Fitting a minibinder to an NTF2 domain

The surface this binder covers, on a eukaryotic NTF2 domain-containing protein, is a patch of strands and loops beside a helix, mixing aromatic and aliphatic side chains with polar ones.

The target sequence: MEEQVEMVGRAFVDHYYHLFDNDRAALSSLYQPTSILTFEGQKIVGVDDISSKLHQLPFDQSKHLISTIDSQPSSSSGGIMVFVSGSLQLPGEEHQLRFSQMFHLIPTPQGSFFVQNDIFRFNYG

The starting 64-residue minibinder: SAAERELKSMLRLLLKVLKKILSPDGSLADAVAHIREQADALQRRYGVTPEEFDRVLNEVIAEN

The binder meets this surface with its first and second helices. Each round makes several replacements in the running best, initially the starting design. All structures and effects on binding here come from computation, with nothing measured at the bench.

1. Is p.Leu13Glu + p.Leu14Asp + p.Ala41Val predicted to strengthen, weaken or preserve binding? First-helix Leu13 touches target Glu93, His95 and Leu97, while Leu14 and second-helix Ala41 meet target Tyr124. It weakens binding greatly, by this estimate. No reliable pose emerges, plausibly because burying two acidic side chains in place of leucines is costly.

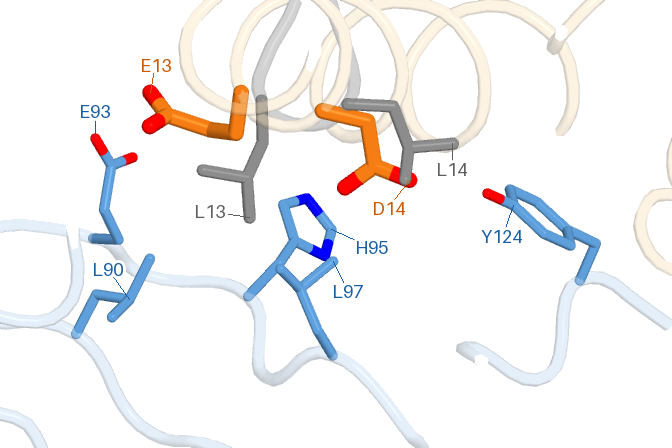
Binder p.Leu14Asp and p.Leu13Glu laid onto the earlier pose, with old side chains gray, new ones orange, and target residues including His95, Leu97 and Tyr124 blue. Throughout, dashed lines are the polar contacts of just the one model drawn; the description keeps to bonds found in a majority of the models.

2. If p.Leu13Tyr + p.Leu42Phe + p.Arg45Trp were the only difference from the running best, would modelled binding stay the same? Binder Leu13 rests against target His95, Leu42 against target Tyr124, and Arg45 hydrogen-bonds to that tyrosine's backbone. No, predicted binding falls sharply. The binder's placement becomes uncertain; three bulky rings may overcrowd the interface.

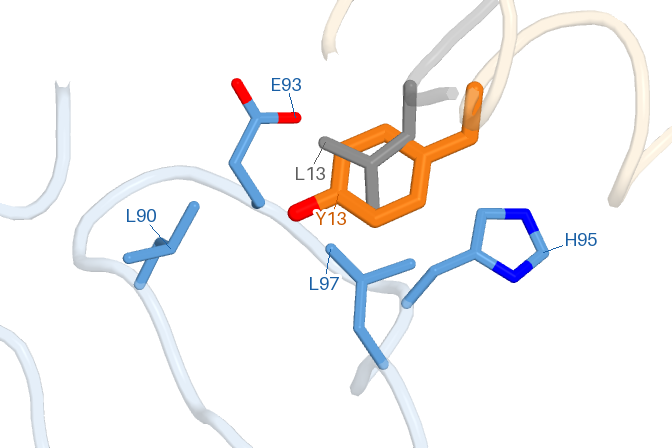
Binder p.Leu13Tyr with target Leu90, Glu93, His95 and Leu97.

3. Is p.Glu6Val + p.Lys20Leu + p.Ile21Lys worth synthesizing, judging by its predicted affinity? In the first helix, Glu6 grazes target His95, Lys20 meets target Pro58, and Ile21 nestles among target Phe39, Leu57, Pro58, Phe59 and Phe122. No, it is predicted to bind far worse. Binder Val6 and Leu20 gain packing, but Lys21 leaves the hydrophobic cluster, which probably cannot accommodate its charge.

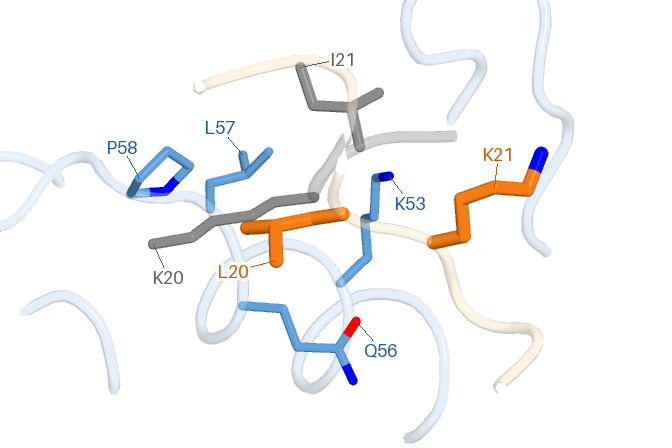
Binder p.Ile21Lys and p.Lys20Leu with target Lys53, Gln56, Leu57 and Pro58, the old binder laid onto the new pose.

4. Which is predicted to bind more tightly, p.Leu13Tyr + p.Leu18Asn + p.Leu22Phe or the running best? Binder Leu13 and Leu18 lie against target Leu97 and Phe122 respectively, and Leu22's backbone bonds to target Gln42. The running best, by a wide computed margin. The variant finds no dependable pose, so contacts cannot explain the loss, though polar asparagine seems a poor partner for phenylalanine.

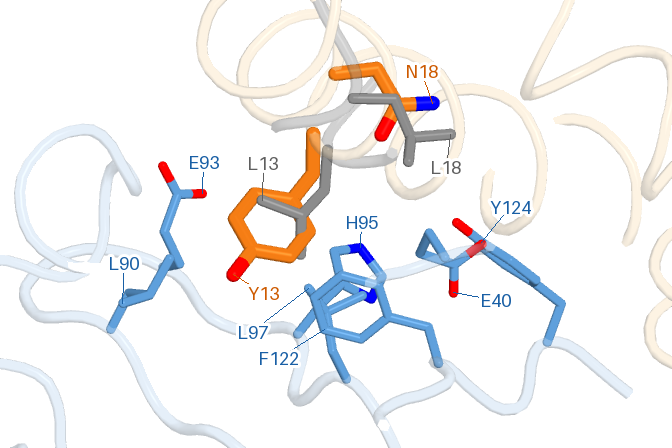
Binder p.Leu13Tyr and p.Leu18Asn with target His95, Leu97 and Phe122.

5. Does p.Leu13Tyr + p.Lys16Leu + p.Lys20Arg weaken or strengthen the predicted association? Binder Leu13 touches target Glu93, Lys16 forms a salt bridge with it, and Lys20 meets target Pro58. It weakens the modelled association severely. There is no trustworthy pose to inspect, but leucine cannot keep that salt bridge, which may contribute.

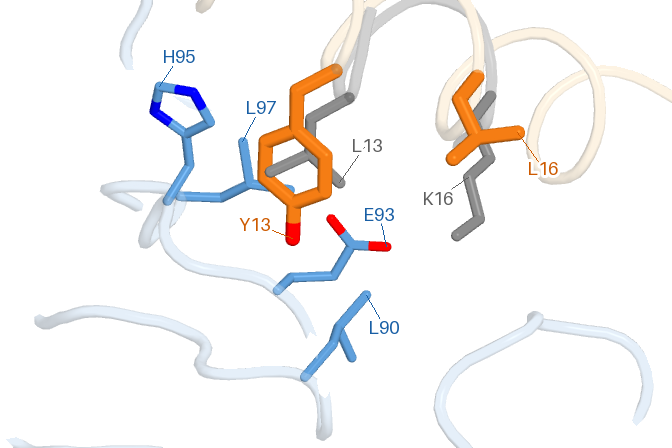
Binder p.Leu13Tyr and p.Lys16Leu with target Leu90, Glu93 and His95.

6. Can p.Met10His + p.Gln38His be expected to out-bind the running best? First-helix Met10 leans on target His95, and second-helix Gln38 on target Tyr124. Yes, it is predicted to, and both replacements carry forward. The histidines keep those partners, perhaps benefiting from ring-against-ring packing. Binder Val17 gains target Phe59, while binder Ser9 and Arg45 lose hydrogen bonds. Neither replacement can take the credit alone.

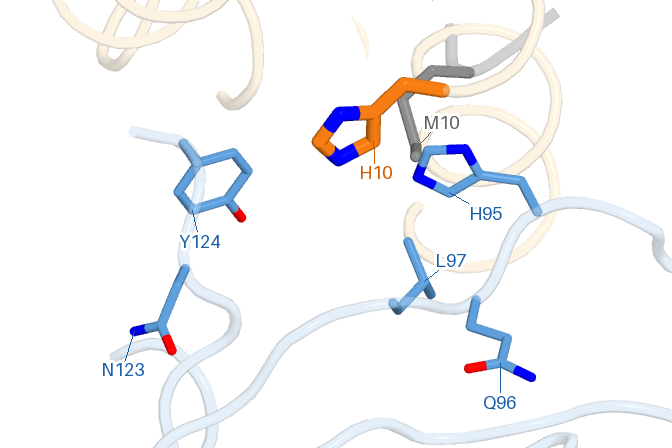
Binder p.Met10His with target His95, Leu97 and Tyr124.

7. What is the prediction for p.Ser9Phe + p.Lys20Ala + p.Ile21Ala: stronger, weaker or unchanged binding? Binder Ser9 now only brushes target His95, Lys20 touches target Pro58, and Ile21 occupies the hydrophobic cluster. Stronger, by this estimate, and all three join the running best. Phe9 settles against target His95, both alanines touch target Pro58, and their backbones bond to target Gln56. Binder Leu13 also reaches target Leu90 and Gln96. Smaller side chains may let the helix sit closer.

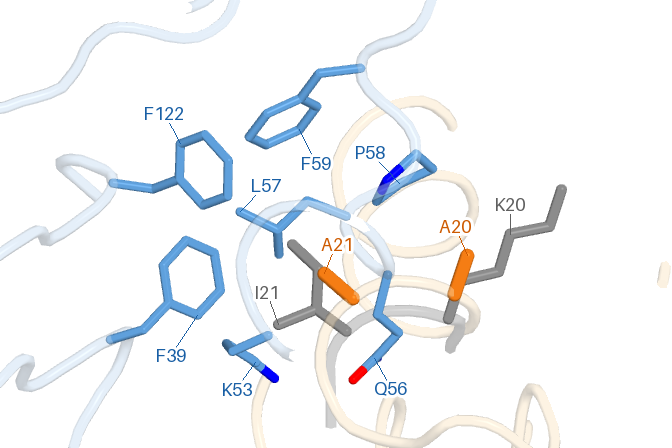
Binder p.Ile21Ala and p.Lys20Ala with target Phe39, Lys53, Gln56 and Pro58.

8. Would computed binding stay the same with only p.Phe9Gly + p.Lys16Asn + p.Leu42Gln changed? The outgoing residues contact target His95, Glu93 and Tyr124, respectively. No, it is expected to decrease. The new glutamine still meets Tyr124, but glycine hardly reaches His95 and asparagine has no stable partner. Losing both ring packing and the salt bridge is the likely cost.

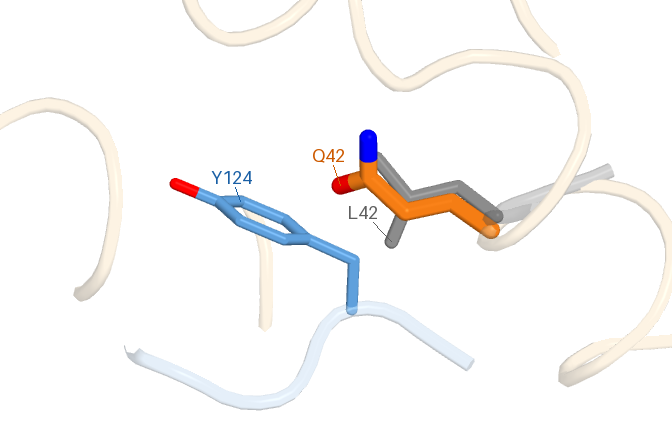
Binder p.Leu42Gln with target Tyr124.

9. If the goal is higher predicted affinity, is p.Phe9Tyr + p.Ser23Asp + p.Ala41Phe worth making? Binder Phe9 and Ala41 touch target His95 and Tyr124 respectively, and the backbone of loop residue Ser23 bonds to target Gln56. No, its predicted binding is much worse. Both new rings keep those partners, but Asp23 loses the bond and binder Leu13 loses target Leu90, suggesting a disturbed fit.

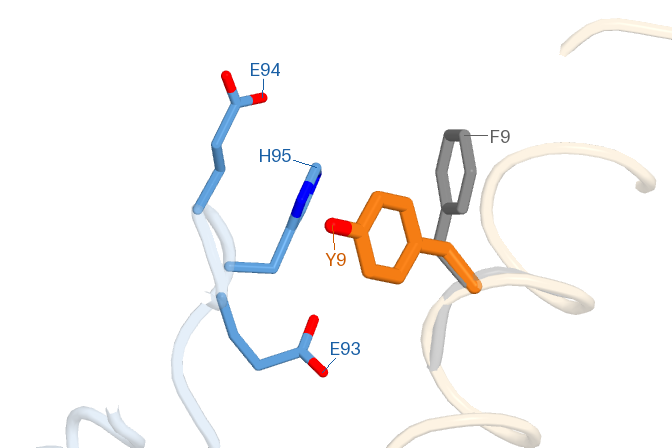
Binder p.Phe9Tyr with target Glu93, Glu94 and His95.

10. Compare p.Lys16His + p.Leu18Ile with the running best: which is expected to hold more tightly? Binder Lys16 pairs with target Glu93, and Leu18 rests on target Phe122. The running best, by a large computed margin. Ile18 keeps Phe122 and adds target Glu40, but the salt bridge disappears and binder Leu13 and Ala21 lose some packing. Histidine, shorter and mostly neutral, is probably a poor substitute for lysine.

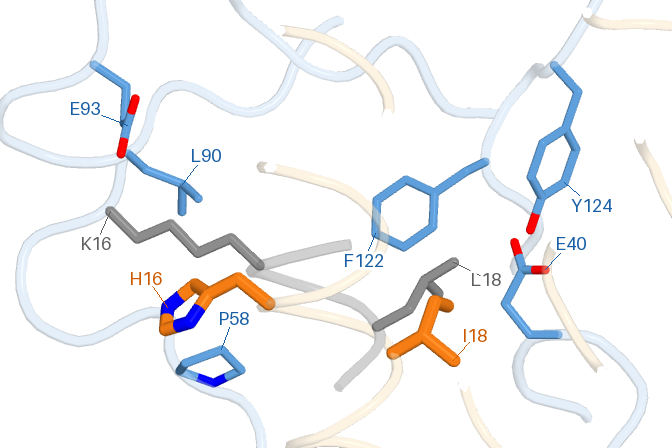
Binder p.Leu18Ile and p.Lys16His with target Glu40, Glu93 and Phe122.

11. Does p.Lys16Asn + p.Leu42Val loosen or tighten the modelled association? Binder Lys16 bridges to target Glu93, and Leu42 lies against target Tyr124. It loosens the predicted association greatly. The bridge goes again, and although Val42 still touches Tyr124, binder Ala41 no longer does. Valine's branching, unfavorable in helices, may compound the missing charge.

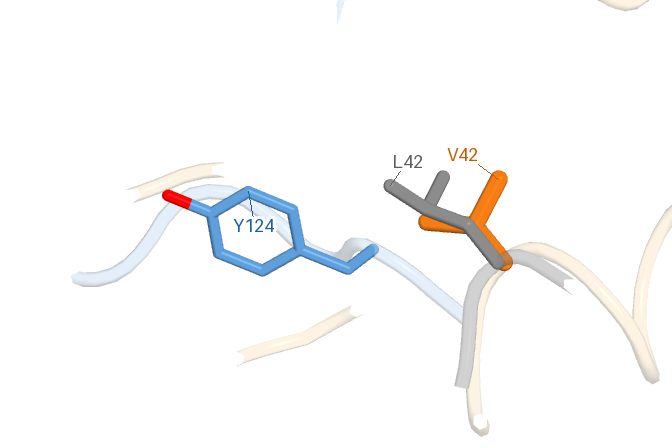
Binder p.Leu42Val with target Tyr124.

12. Can p.Leu13Lys + p.Leu14Thr, as modelled, out-bind the running best? Binder Leu13 contacts target Leu90, Glu93, His95, Gln96 and Leu97, while Leu14 spans target Leu97 and Tyr124. No, it falls far short in the prediction. Lys13 bonds to the backbone of target His95 but packs less widely, and Thr14 only skims the old partners. The new bond apparently cannot repay the lost hydrophobic contact.

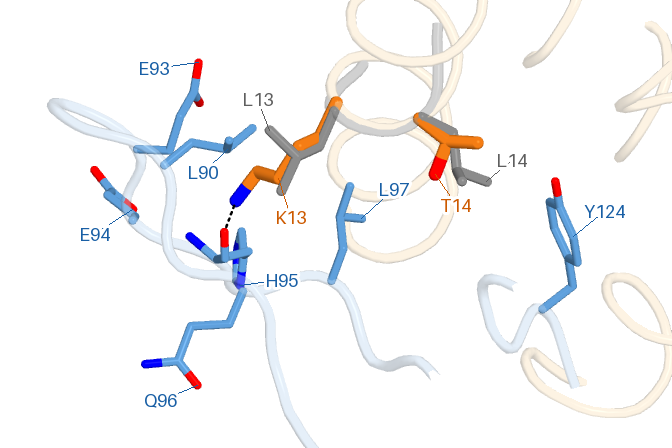
Binder p.Leu13Lys and p.Leu14Thr with target His95, Leu97 and Tyr124.

13. Is p.Phe9Leu + p.Val17Glu expected to strengthen, weaken or preserve binding? Binder Phe9 meets target His95, and Val17 sits among target Phe59, Leu97 and Phe122. Weaken it, by this estimate. Leu9 retains His95, while Glu17 touches target Leu90 and Leu97 but neither phenylalanine. A carboxylate probably suits this oily spot poorly.

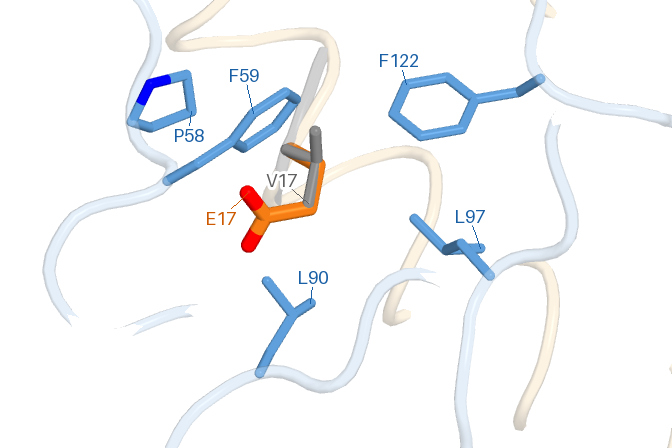
Binder p.Val17Glu with target Phe59, Leu90, Leu97 and Phe122.

14. If p.Phe9Ser + p.Leu22Phe + p.His38Gln were the only difference, would predicted binding hold steady? Binder Phe9 touches target His95, Leu22's backbone bonds to target Gln42, and His38, beside target Tyr124, now hydrogen-bonds to target Arg121. No, computed binding drops steeply. Ser9 and Phe22 make only glancing contacts, and Gln38 keeps Tyr124 without the Arg121 bond. Any of these losses could matter.

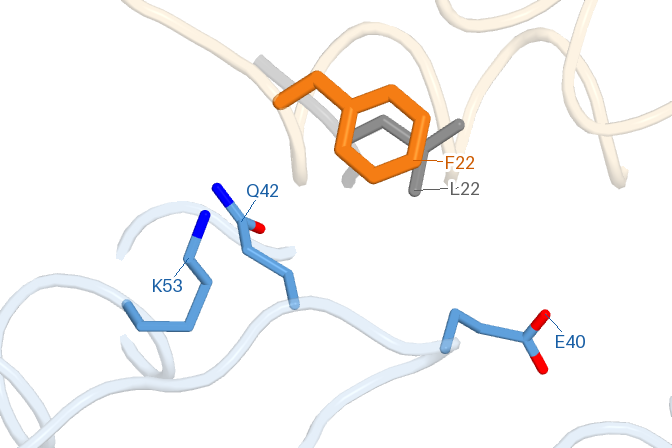
Binder p.Leu22Phe with target Glu40, Gln42 and Lys53.

15. Does p.Leu13Tyr + p.His34Asn merit synthesis on its computed affinity? Binder Leu13 lies along the target loop around His95, and second-helix His34 bonds to target Glu40 and Tyr124. No, it is expected to bind far worse. Tyr13 keeps its neighbors and bonds to target Leu90's backbone, but Asn34 loses Glu40, and bonds to target Gln56 and Arg121 break elsewhere. Tyrosine may displace the binder, or asparagine may be too short.

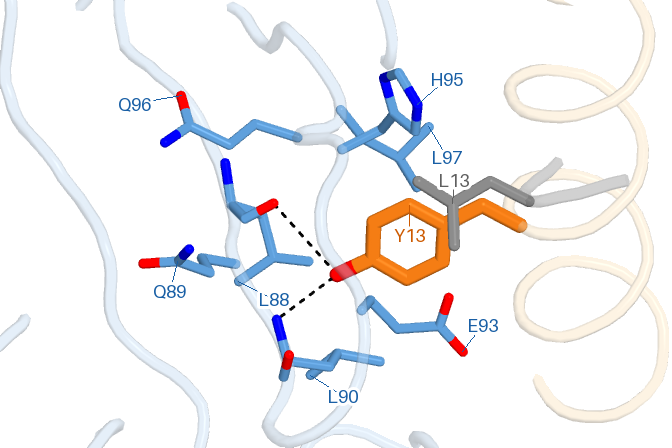
Binder p.Leu13Tyr with target Leu90, Glu93, His95, Gln96 and Leu97.

16. Between p.Glu6Asp + p.Leu42Glu and the running best, which is expected to bind more tightly? Binder Glu6 grazes target His95, and Leu42 rests on target Tyr124. The running best is predicted to, by far. Asp6 has no lasting contact, and Glu42 keeps Tyr124 while bonding to target Gly125's backbone. Binder His38 loses target Arg121, but the contacts do not clearly explain so large a drop.

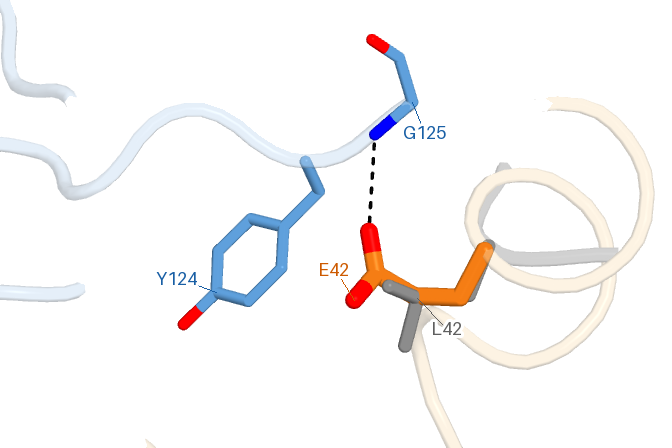
Binder p.Leu42Glu with target Tyr124 and Gly125.

The best design overall comes from round 7 and carries p.Ser9Phe + p.Met10His + p.Lys20Ala + p.Ile21Ala + p.Gln38His. Its interface is confidently modelled, and its predicted binding is far better than the starting design's.

Its sequence: SAAERELKFHLRLLLKVLKAALSPDGSLADAVAHIREHADALQRRYGVTPEEFDRVLNEVIAEN

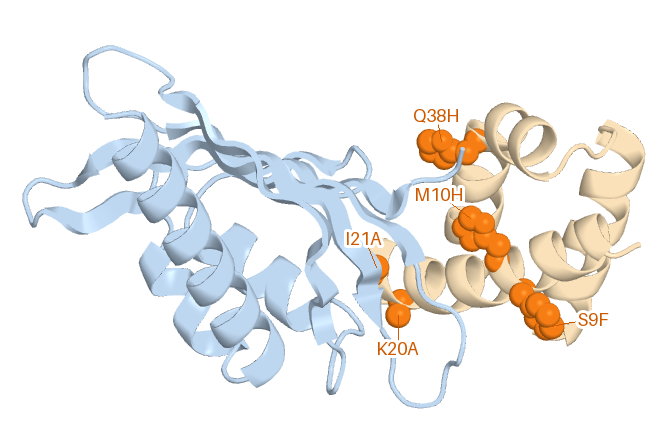
The final complex, with the target pale blue, the binder pale orange and side chains that differ from the start as orange spheres.

So what does this target want? On the binder's first helix, the predictions favor an aliphatic stripe of Leu13, Leu14, Val17 and Leu18 over target Phe59, Leu90, Leu97, Phe122 and Tyr124. Around it, they favor Phe9 against target His95, a positive Lys16 for target Glu93, and small residues at 20 and 21, where the backbone bonds to the target's helix. On the second helix, His34 and His38 offer hydrogen bonds to target Glu40 and Arg121, while nonpolar Ala41 and Leu42 cover target Tyr124.

The predictions disfavor variants with charges at binder positions 13, 14, 17, 21 or 42, tyrosine at 13, or no lysine at 16. Because the replacements always come in groups, each preference is an inference. Together they argue against trading hydrophobic packing or the salt bridge for an extra hydrogen bond.